# Designing a nanobody against a tetrahydropterin synthase

The target was 6-carboxy-5,6,7,8-tetrahydropterin synthase from Thermoflavifilum, and the binder was a 123-residue nanobody.

Target sequence: MNRVRVTRVFHFEAAHALYGYDGKCRHIHGHGYELHVTLMGEPLQDPSHPKQGMVMDFGDIKQCIQQHIIEQFDHALLLCKHTPFIELADALQQHTDRIVWLDYTPTCENLVIDFARRIQSVLPAHVQLHHLTLYETPSSYASWYAEDQPA

Starting nanobody: QVQLQESGGGLVQAGGSLRLSCAASERTSSLESMGWFRQAPGREREFLAQIRLSDGKTYYAESVKDRTTISRDNAKNTVYLEMNNLNADDTGIYFCAALKLIPGKPNSLSLYWGQGTQVTVSS

Here is the predicted structure of the unmutated complex.
């Protein structure tokens, strides 16, 4: 039994504001995010399977991540709805539908946790999410590892 | 339009408790969440608690988490806020809020407020 990791990298642009933060991140500002998705599993062994020899087809990985993360977050403004920012919803949404209202402060750490939950909810049974790394800047990132989580 | 009616405000002694109710004009199953904010005079409105209506998950502001409970009664389309060990800093107007998903716009929410109910904590 050989388990293999496969990684695909994604990019998206988003803005956010961290309500009540004691530095510049309290203001609306943007990042070019880079998301590394590493999956793990045994390559499919059935020689009649159209995806034989793959843990998961890289095209299927692309479609999964695009559909469940990138399409929602790319070019979006990320705001916590448990803050006075929610009072802006009607005004902002008159001019853009690219708002993501979140149940958490949209820090790199909280985003990568949320992305892990989204991905795990849609992976095929034979494929496991090994880890995610989300770069907020080229030098600053947060990582989520399945082995770090409670059983 | 979702209409929200708060009740249960008034004068409370320091160290006492409050129990607020908020009745919604439509089924809570049509709403994304309901929750509570408060506003003291001259201060920004602050989040207290929210309950997500699809699964009952609750969220609390850290400053009040240890003494606050949000709950729901779906049969009555009502959510409740209970807060214990009140002090003078808890005086303010308490607002019920509801969020509703806008059909056809999966990332958009409509926000509805109640009229607010005054809570005054006296020593």
């Amino acid at each position: 039994m050989n388990r293999v990791r496969v990684t695909r990298v994604f990019h998206f642009e988003a803005a956010h504001a961290l309500y009540g933060y004691d530095g510049k991140c309290r203001h609306i500002h943007g990042h070019g995010y880079e998301l590394h998705v590493t999956l793990m599993g045994e390559p499919l062994q059935d020689p009649s399977h159209p995806k034989q020899g793959m843990v998961m087809d890289f095209g299927d990985i692309k479609q999964c991540i695009q559909q469940h993360i990138i399409e929602q977050f790319d070019h979006a403004l990320l705001l916590c709805k448990h803050t006075p920012f929610i009072e802006l919803a009607d005004a902002l949404q008159q001019h853009t539908d690219r708002i993501v209202w979140l149940d958490y402060t949209p820090t790199c750490e909280n985003l990568v946790i949320d992305f892990a939950r989204r991905i795990q909810s849609v992976l095929p049974a034979h494929v496991q999410l090994h880890h995610l790394t989300l770069y907020e800047t080229p030098s600053s990132y947060a990582s989520w590892y399945a082995e770090d989580q409670p059983a | 339009q979702v209409q929200l009616q708060e009740s249960g405000g008034g004068l409370v002694q320091a160290g006492g408790s409050l129990r607020l109710s908020c009745a919604a004009s439509e089924r809570t199953s049509s709403l994304e969440s309901m929750g509570w904010f408060r506003q003291a005079p001259g201060r920004e409105r602050e989040f207290l608690a929210q309950i997500r209506l699809s699964d009952g998950k609750t969220y609390y502001a850290e400053s009040v988490k240890d003494r606050t409970t949000i709950s729901r009664d779906n049969a009555k389309n009502t959510v409740y806020l209970e807060m214990n060990n009140l002090n003078a800093d808890d005086t303010g107007i308490y607002f019920c809020a509801a969020l509703k998903l806008i059909p056809g716009k999966p990332n958009s929410l409509s926000l509805y407020w109640g009229q607010g109910t005054q809570v005054t904590v006296s020593s």

The site combined helices, strand and loops. The nanobody's CDR1 and CDR2 faced the target's loop residues Lys81, His82 and Asp103, while CDR3 reached helical Gln72, Ile86, Glu87 and Gln93 and the strand residue Trp101. Numbering runs sequentially along each chain, without an antibody scheme.

Every structure and binding effect described here was computed, not measured. Each trial introduced mutations into the nanobody and was compared with the working design, the best one so far.

## Trial 1: E32Q

As a result of E32Q, predicted affinity fell sharply. Glu32 in CDR1 had formed a salt bridge with the target's Lys81, and the variant had no reliable pose. Glutamine keeps the shape but drops the charge, suggesting that the charge mattered.

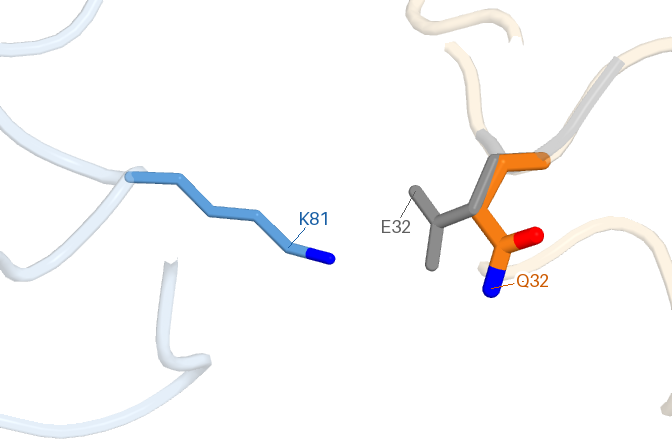
E32Q overlaid on the earlier pose near Lys81, with the old side chain gray, the new one orange and target residues blue. Throughout, dashed lines are the polar contacts of just the one model drawn; some don't hold up in repeat predictions, and the text doesn't count them.

## Trial 2: N107L

N107L sent predicted affinity far down. Asn107 in CDR3 had hydrogen-bonded to the target's Gln72, which a leucine side chain cannot do, and the variant could not be placed confidently.

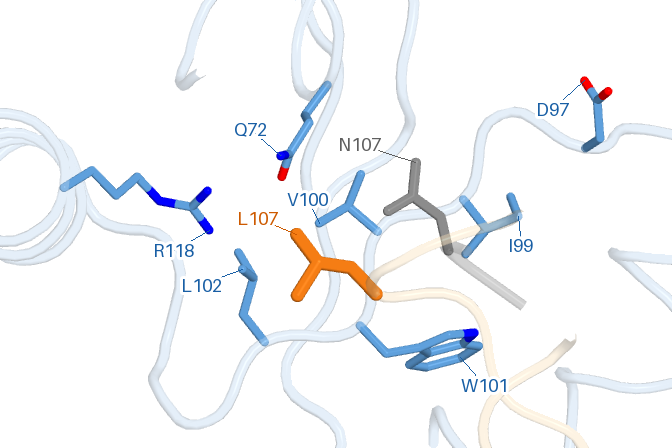
N107L near target Gln72, Ile99 and Trp101.

## Trial 3: R52D, N107T and L111N

Relative to the working design, R52D, N107T and L111N greatly weakened the modelled association. They replaced residues that had made a salt bridge to the target's Asp103, bonded to Gln72, and packed against Ile86 and Glu87, respectively. No dependable pose emerged, and no single mutation could be blamed.

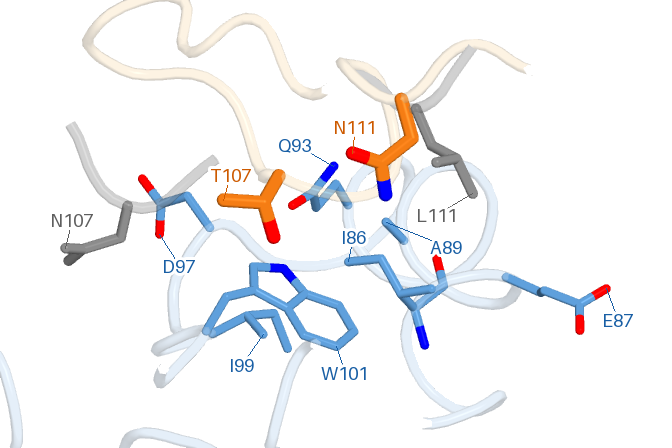
N107T and L111N overlaid on the earlier pose near target Ile86, Glu87 and Trp101.

## Trial 4: E32W, Y59S and I102K

Per the model, E32W, Y59S and I102K probably lowered affinity a great deal. The pose became uncertain. Gone were the charge facing the target's Lys81 and the CDR2 ring against His82 and Asp103; the nanobody's Ile102 had only grazed Gln93.

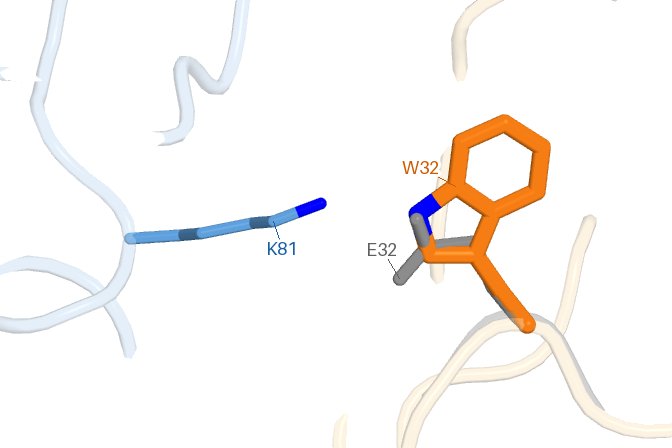
E32W overlaid on the earlier pose beside target Lys81.

## Trial 5: S108L

With S108L included, the nanobody was expected to outbind the working design. Ser108 in CDR3 had rested against the target's Gln93, and leucine reached Asp97 too. Even polar residues offer carbon atoms for packing, which the larger side chain probably exploited. S108L was carried forward.

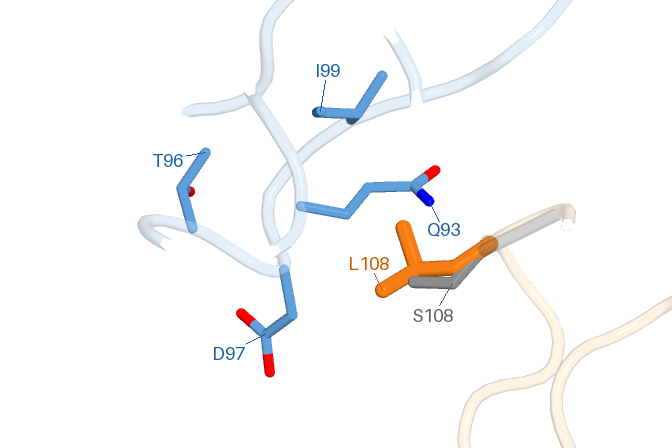
S108L near target Gln93, Asp97 and Ile99.

## Trial 6: I102M

The binder bearing I102M was predicted to engage the target less tightly. Both side chains merely brushed the target's Gln93, so local contacts explained little. Elsewhere contacts shifted, and the nanobody's framework Glu44 lost its hydrogen bond to the target's Tyr19.

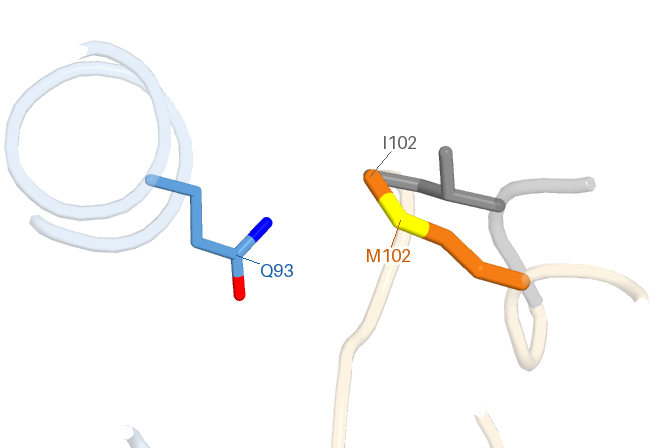
I102M beside target Gln93.

## Trial 7: Q50R, Y59T and L109I

Q50R, Y59T and L109I caused a large drop in computed affinity. In CDR2, Arg50 traded glutamine's hydrogen bond to the target's His82 for a salt bridge to Asp103, but brought positive charge near Lys81. Thr59 lost tyrosine's contacts with Asp103. In CDR3, Ile109 added packing against Ile86 and Ala89. Repulsion and the missing ring may have outweighed these gains.

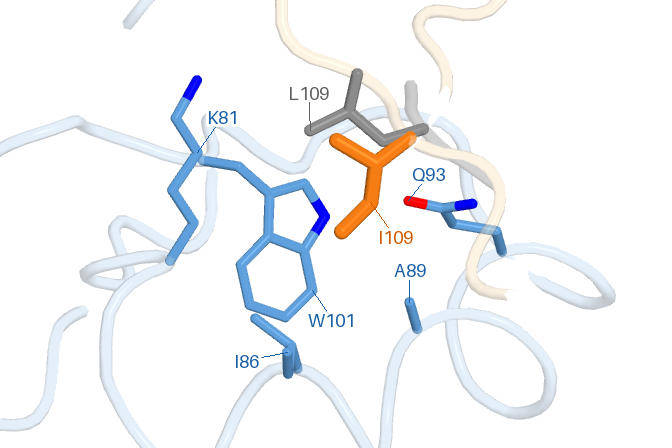
L109I among target Ile86, Ala89, Gln93 and Trp101.

## Trial 8: N107D

For N107D, the affinity prediction pointed steeply down. Aspartate gave up the bond to the target's Gln72, instead touching Val100 and pairing backbone to backbone with Trp101. The Glu44 bond to the target's Tyr19 also vanished. The new contacts may have reflected an unfavorable shift in pose.

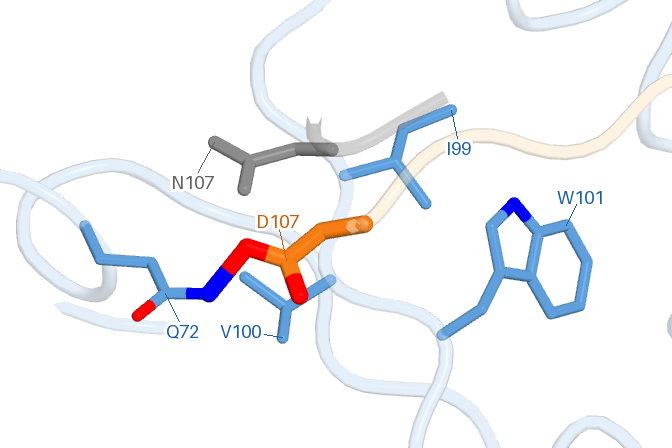
N107D near target Gln72, Val100 and Trp101.

## Trial 9: L108Y

Compared with the working design, L108Y made the predicted association much weaker. Tyrosine kept contact with the target's Gln93 but lost Asp97, and the bond to Tyr19 disappeared again. The rigid ring apparently fitted less well than leucine.

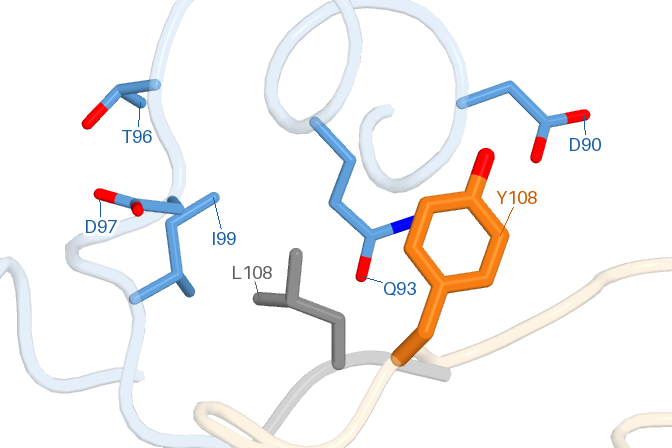
L108Y near target Gln93 and Asp97.

## Trial 10: L99M

According to the model, L99M probably left affinity about the same. At this CDR3 position, methionine packed against the target's Lys81 and Ile86 as leucine had, suggesting that either nonpolar chain served. Leucine stayed.

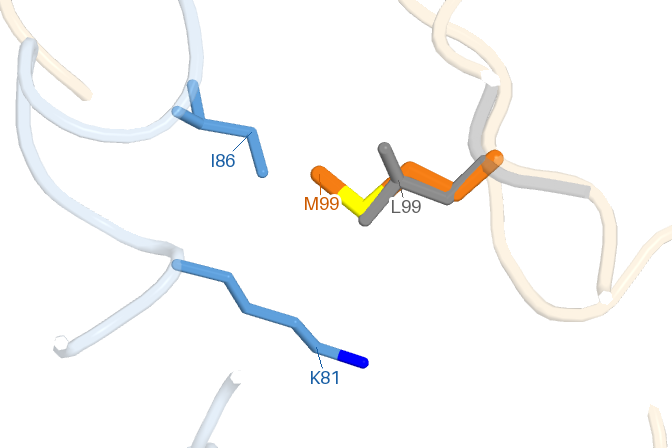
L99M against target Lys81 and Ile86.

## Trial 11: Y59V

With Y59V present, predicted binding fell far short of the working design. Valine still touched the target's His82 but no longer reached Asp103, and the nanobody's Arg52 lost its salt bridge there too. The ring had probably supported this whole patch.

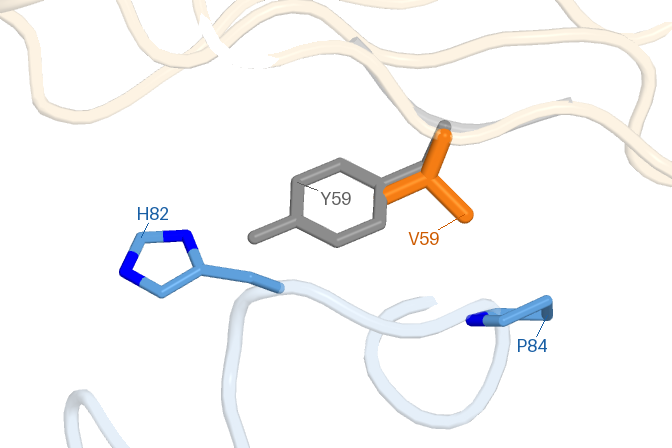
Y59V near target His82 and Pro84, with the old binder overlaid on the new pose.

## Trial 12: L111M

The L111M variant held the target less tightly in the model. Leucine in CDR3 had packed against the target's Ile86 and Glu87, whereas methionine met only Ile86. Its greater flexibility may have carried a cost.

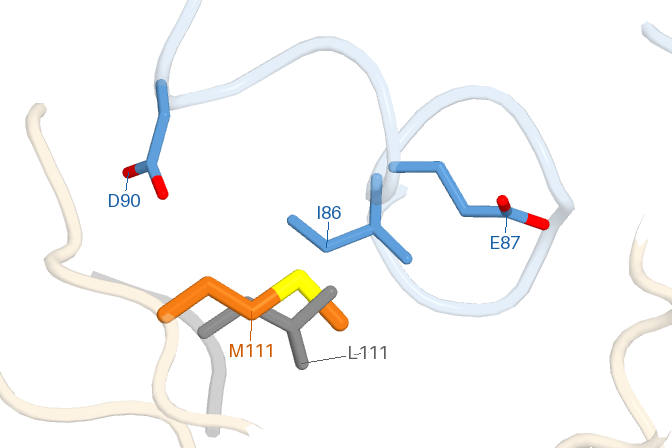
L111M near target Ile86 and Glu87.

## Trial 13: L111P

As a result of L111P, predicted affinity rose. Proline left the target's Ile86 and Glu87 for Ala89, while the nanobody's Leu108 gained contact with Ile99 and its Trp113 with Ile86. Proline restricts the backbone and may have set CDR3 in a better shape. L111P joined the working design.

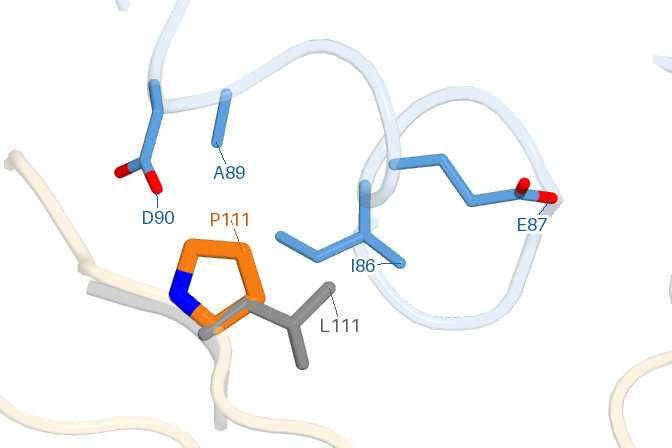
L111P near target Ile86, Glu87 and Ala89.

## Trial 14: Q50N, R52Y and Y59F

Q50N, R52Y and Y59F together moved computed affinity up. Asn50 preserved the packing and hydrogen bond with the target's His82. Tyr52 replaced the salt bridge to Asp103 with packing there and hydrogen bonds to both Lys81 and Asp103. Phe59 kept the ring contacts without tyrosine's hydrogen bond. Their separate contributions were unknown, and all three were carried forward.

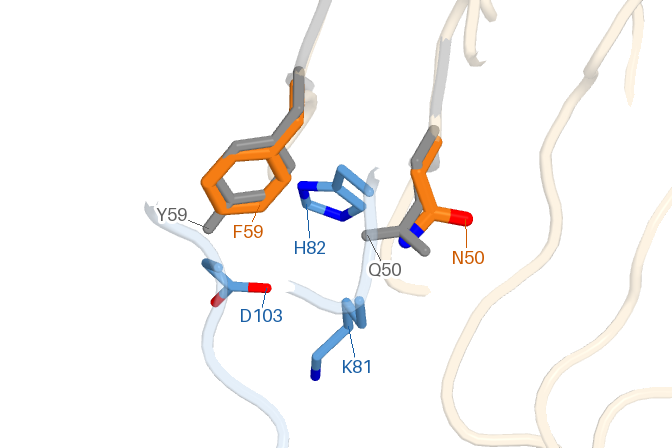
Y59F and Q50N near target Lys81, His82 and Asp103.

## Trial 15: L109D

Relative to the working design, L109D severely weakened the predicted association. Leu109 had packed against the target's Lys81 and Trp101, with a backbone hydrogen bond to Gln93. Aspartate yielded no trustworthy pose, plausibly because burying its charge was costly even near a lysine.

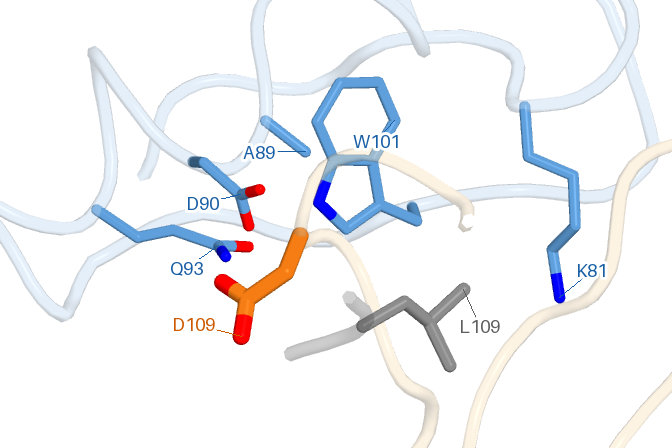
L109D overlaid on the earlier pose near target Lys81, Gln93 and Trp101.

## Trial 16: Y52V, N107K and L108T

Per the model, Y52V, N107K and L108T probably cut affinity heavily. Val52 made no lasting target contact, and Thr108 kept the target's Gln93 but lost Asp97 and Ile99. Lys107, like the asparagine by this stage, only skimmed the surface. Shrinking two well-placed side chains was a plausible cause.

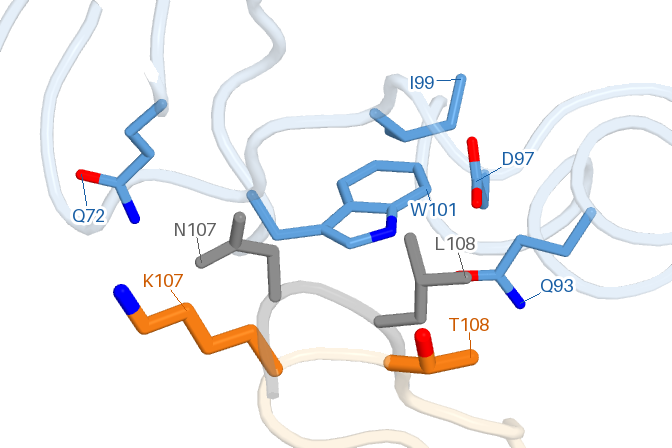
N107K and L108T near target Gln93, Asp97 and Ile99.

## Trial 17: N107W

With N107W included, predicted binding tracked the working design closely. Where asparagine had made only glancing contacts, tryptophan packed against the target's Asp97 and hydrogen-bonded to its backbone. The nanobody's Leu108 lost contact with Ile99, perhaps cancelling the gain. Asparagine stayed.

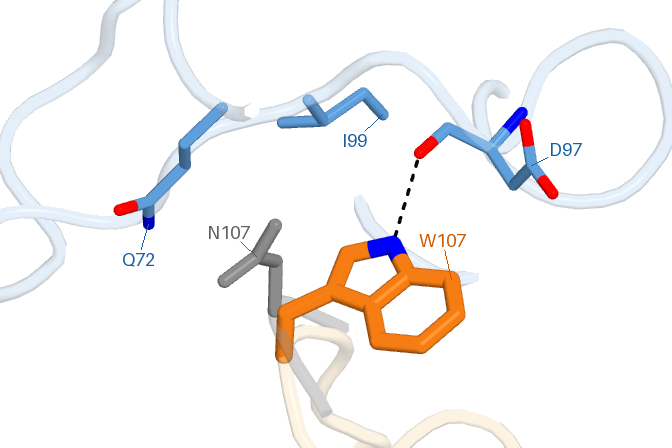
N107W near target Gln72, Asp97 and Ile99.

## The resulting design

The best design came from trial 14 and carried Q50N, R52Y, Y59F, S108L and L111P. It was predicted to bind far better than the start, with a confidently modelled interface.

Final sequence: QVQLQESGGGLVQAGGSLRLSCAASERTSSLESMGWFRQAPGREREFLANIYLSDGKTFYAESVKDRTTISRDNAKNTVYLEMNNLNADDTGIYFCAALKLIPGKPNLLSPYWGQGTQVTVSS

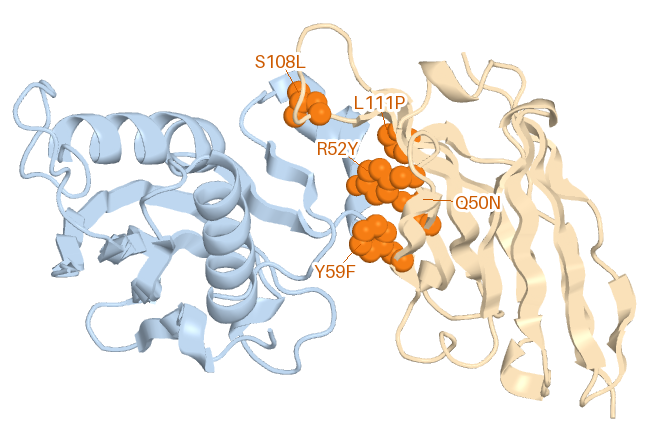
The final complex, with the target pale blue, the nanobody pale orange and side chains that differ from the start as orange spheres.

## What this target wants

Around the target's Lys81, His82 and Asp103, the predictions favored a negative charge at nanobody position 32 and an aromatic ring at 59. Asn50 and Tyr52 supplied neutral hydrogen bonding, though they were favored only as a set with Phe59.

In CDR3, the predictions favored nonpolar packing: leucine or methionine at 99 against the target's Lys81 and Ile86, leucine at 108 across Gln93, Asp97 and Ile99, leucine at 109 against Trp101, and proline at 111 against Ala89. The nanobody's framework contributed too, with Glu44 bonded to the target's Tyr19 and Trp113 against Ile86 and Glu87.

The predictions argued against neutralizing Glu32, shrinking the ring at 59, and placing tyrosine at 108, aspartate at 109 or methionine at 102 or 111. At 107, leucine and aspartate fared badly in earlier designs, while tryptophan was tolerated later. New contacts alone did not ensure better predicted binding, so each mutation had to be judged across the whole interface.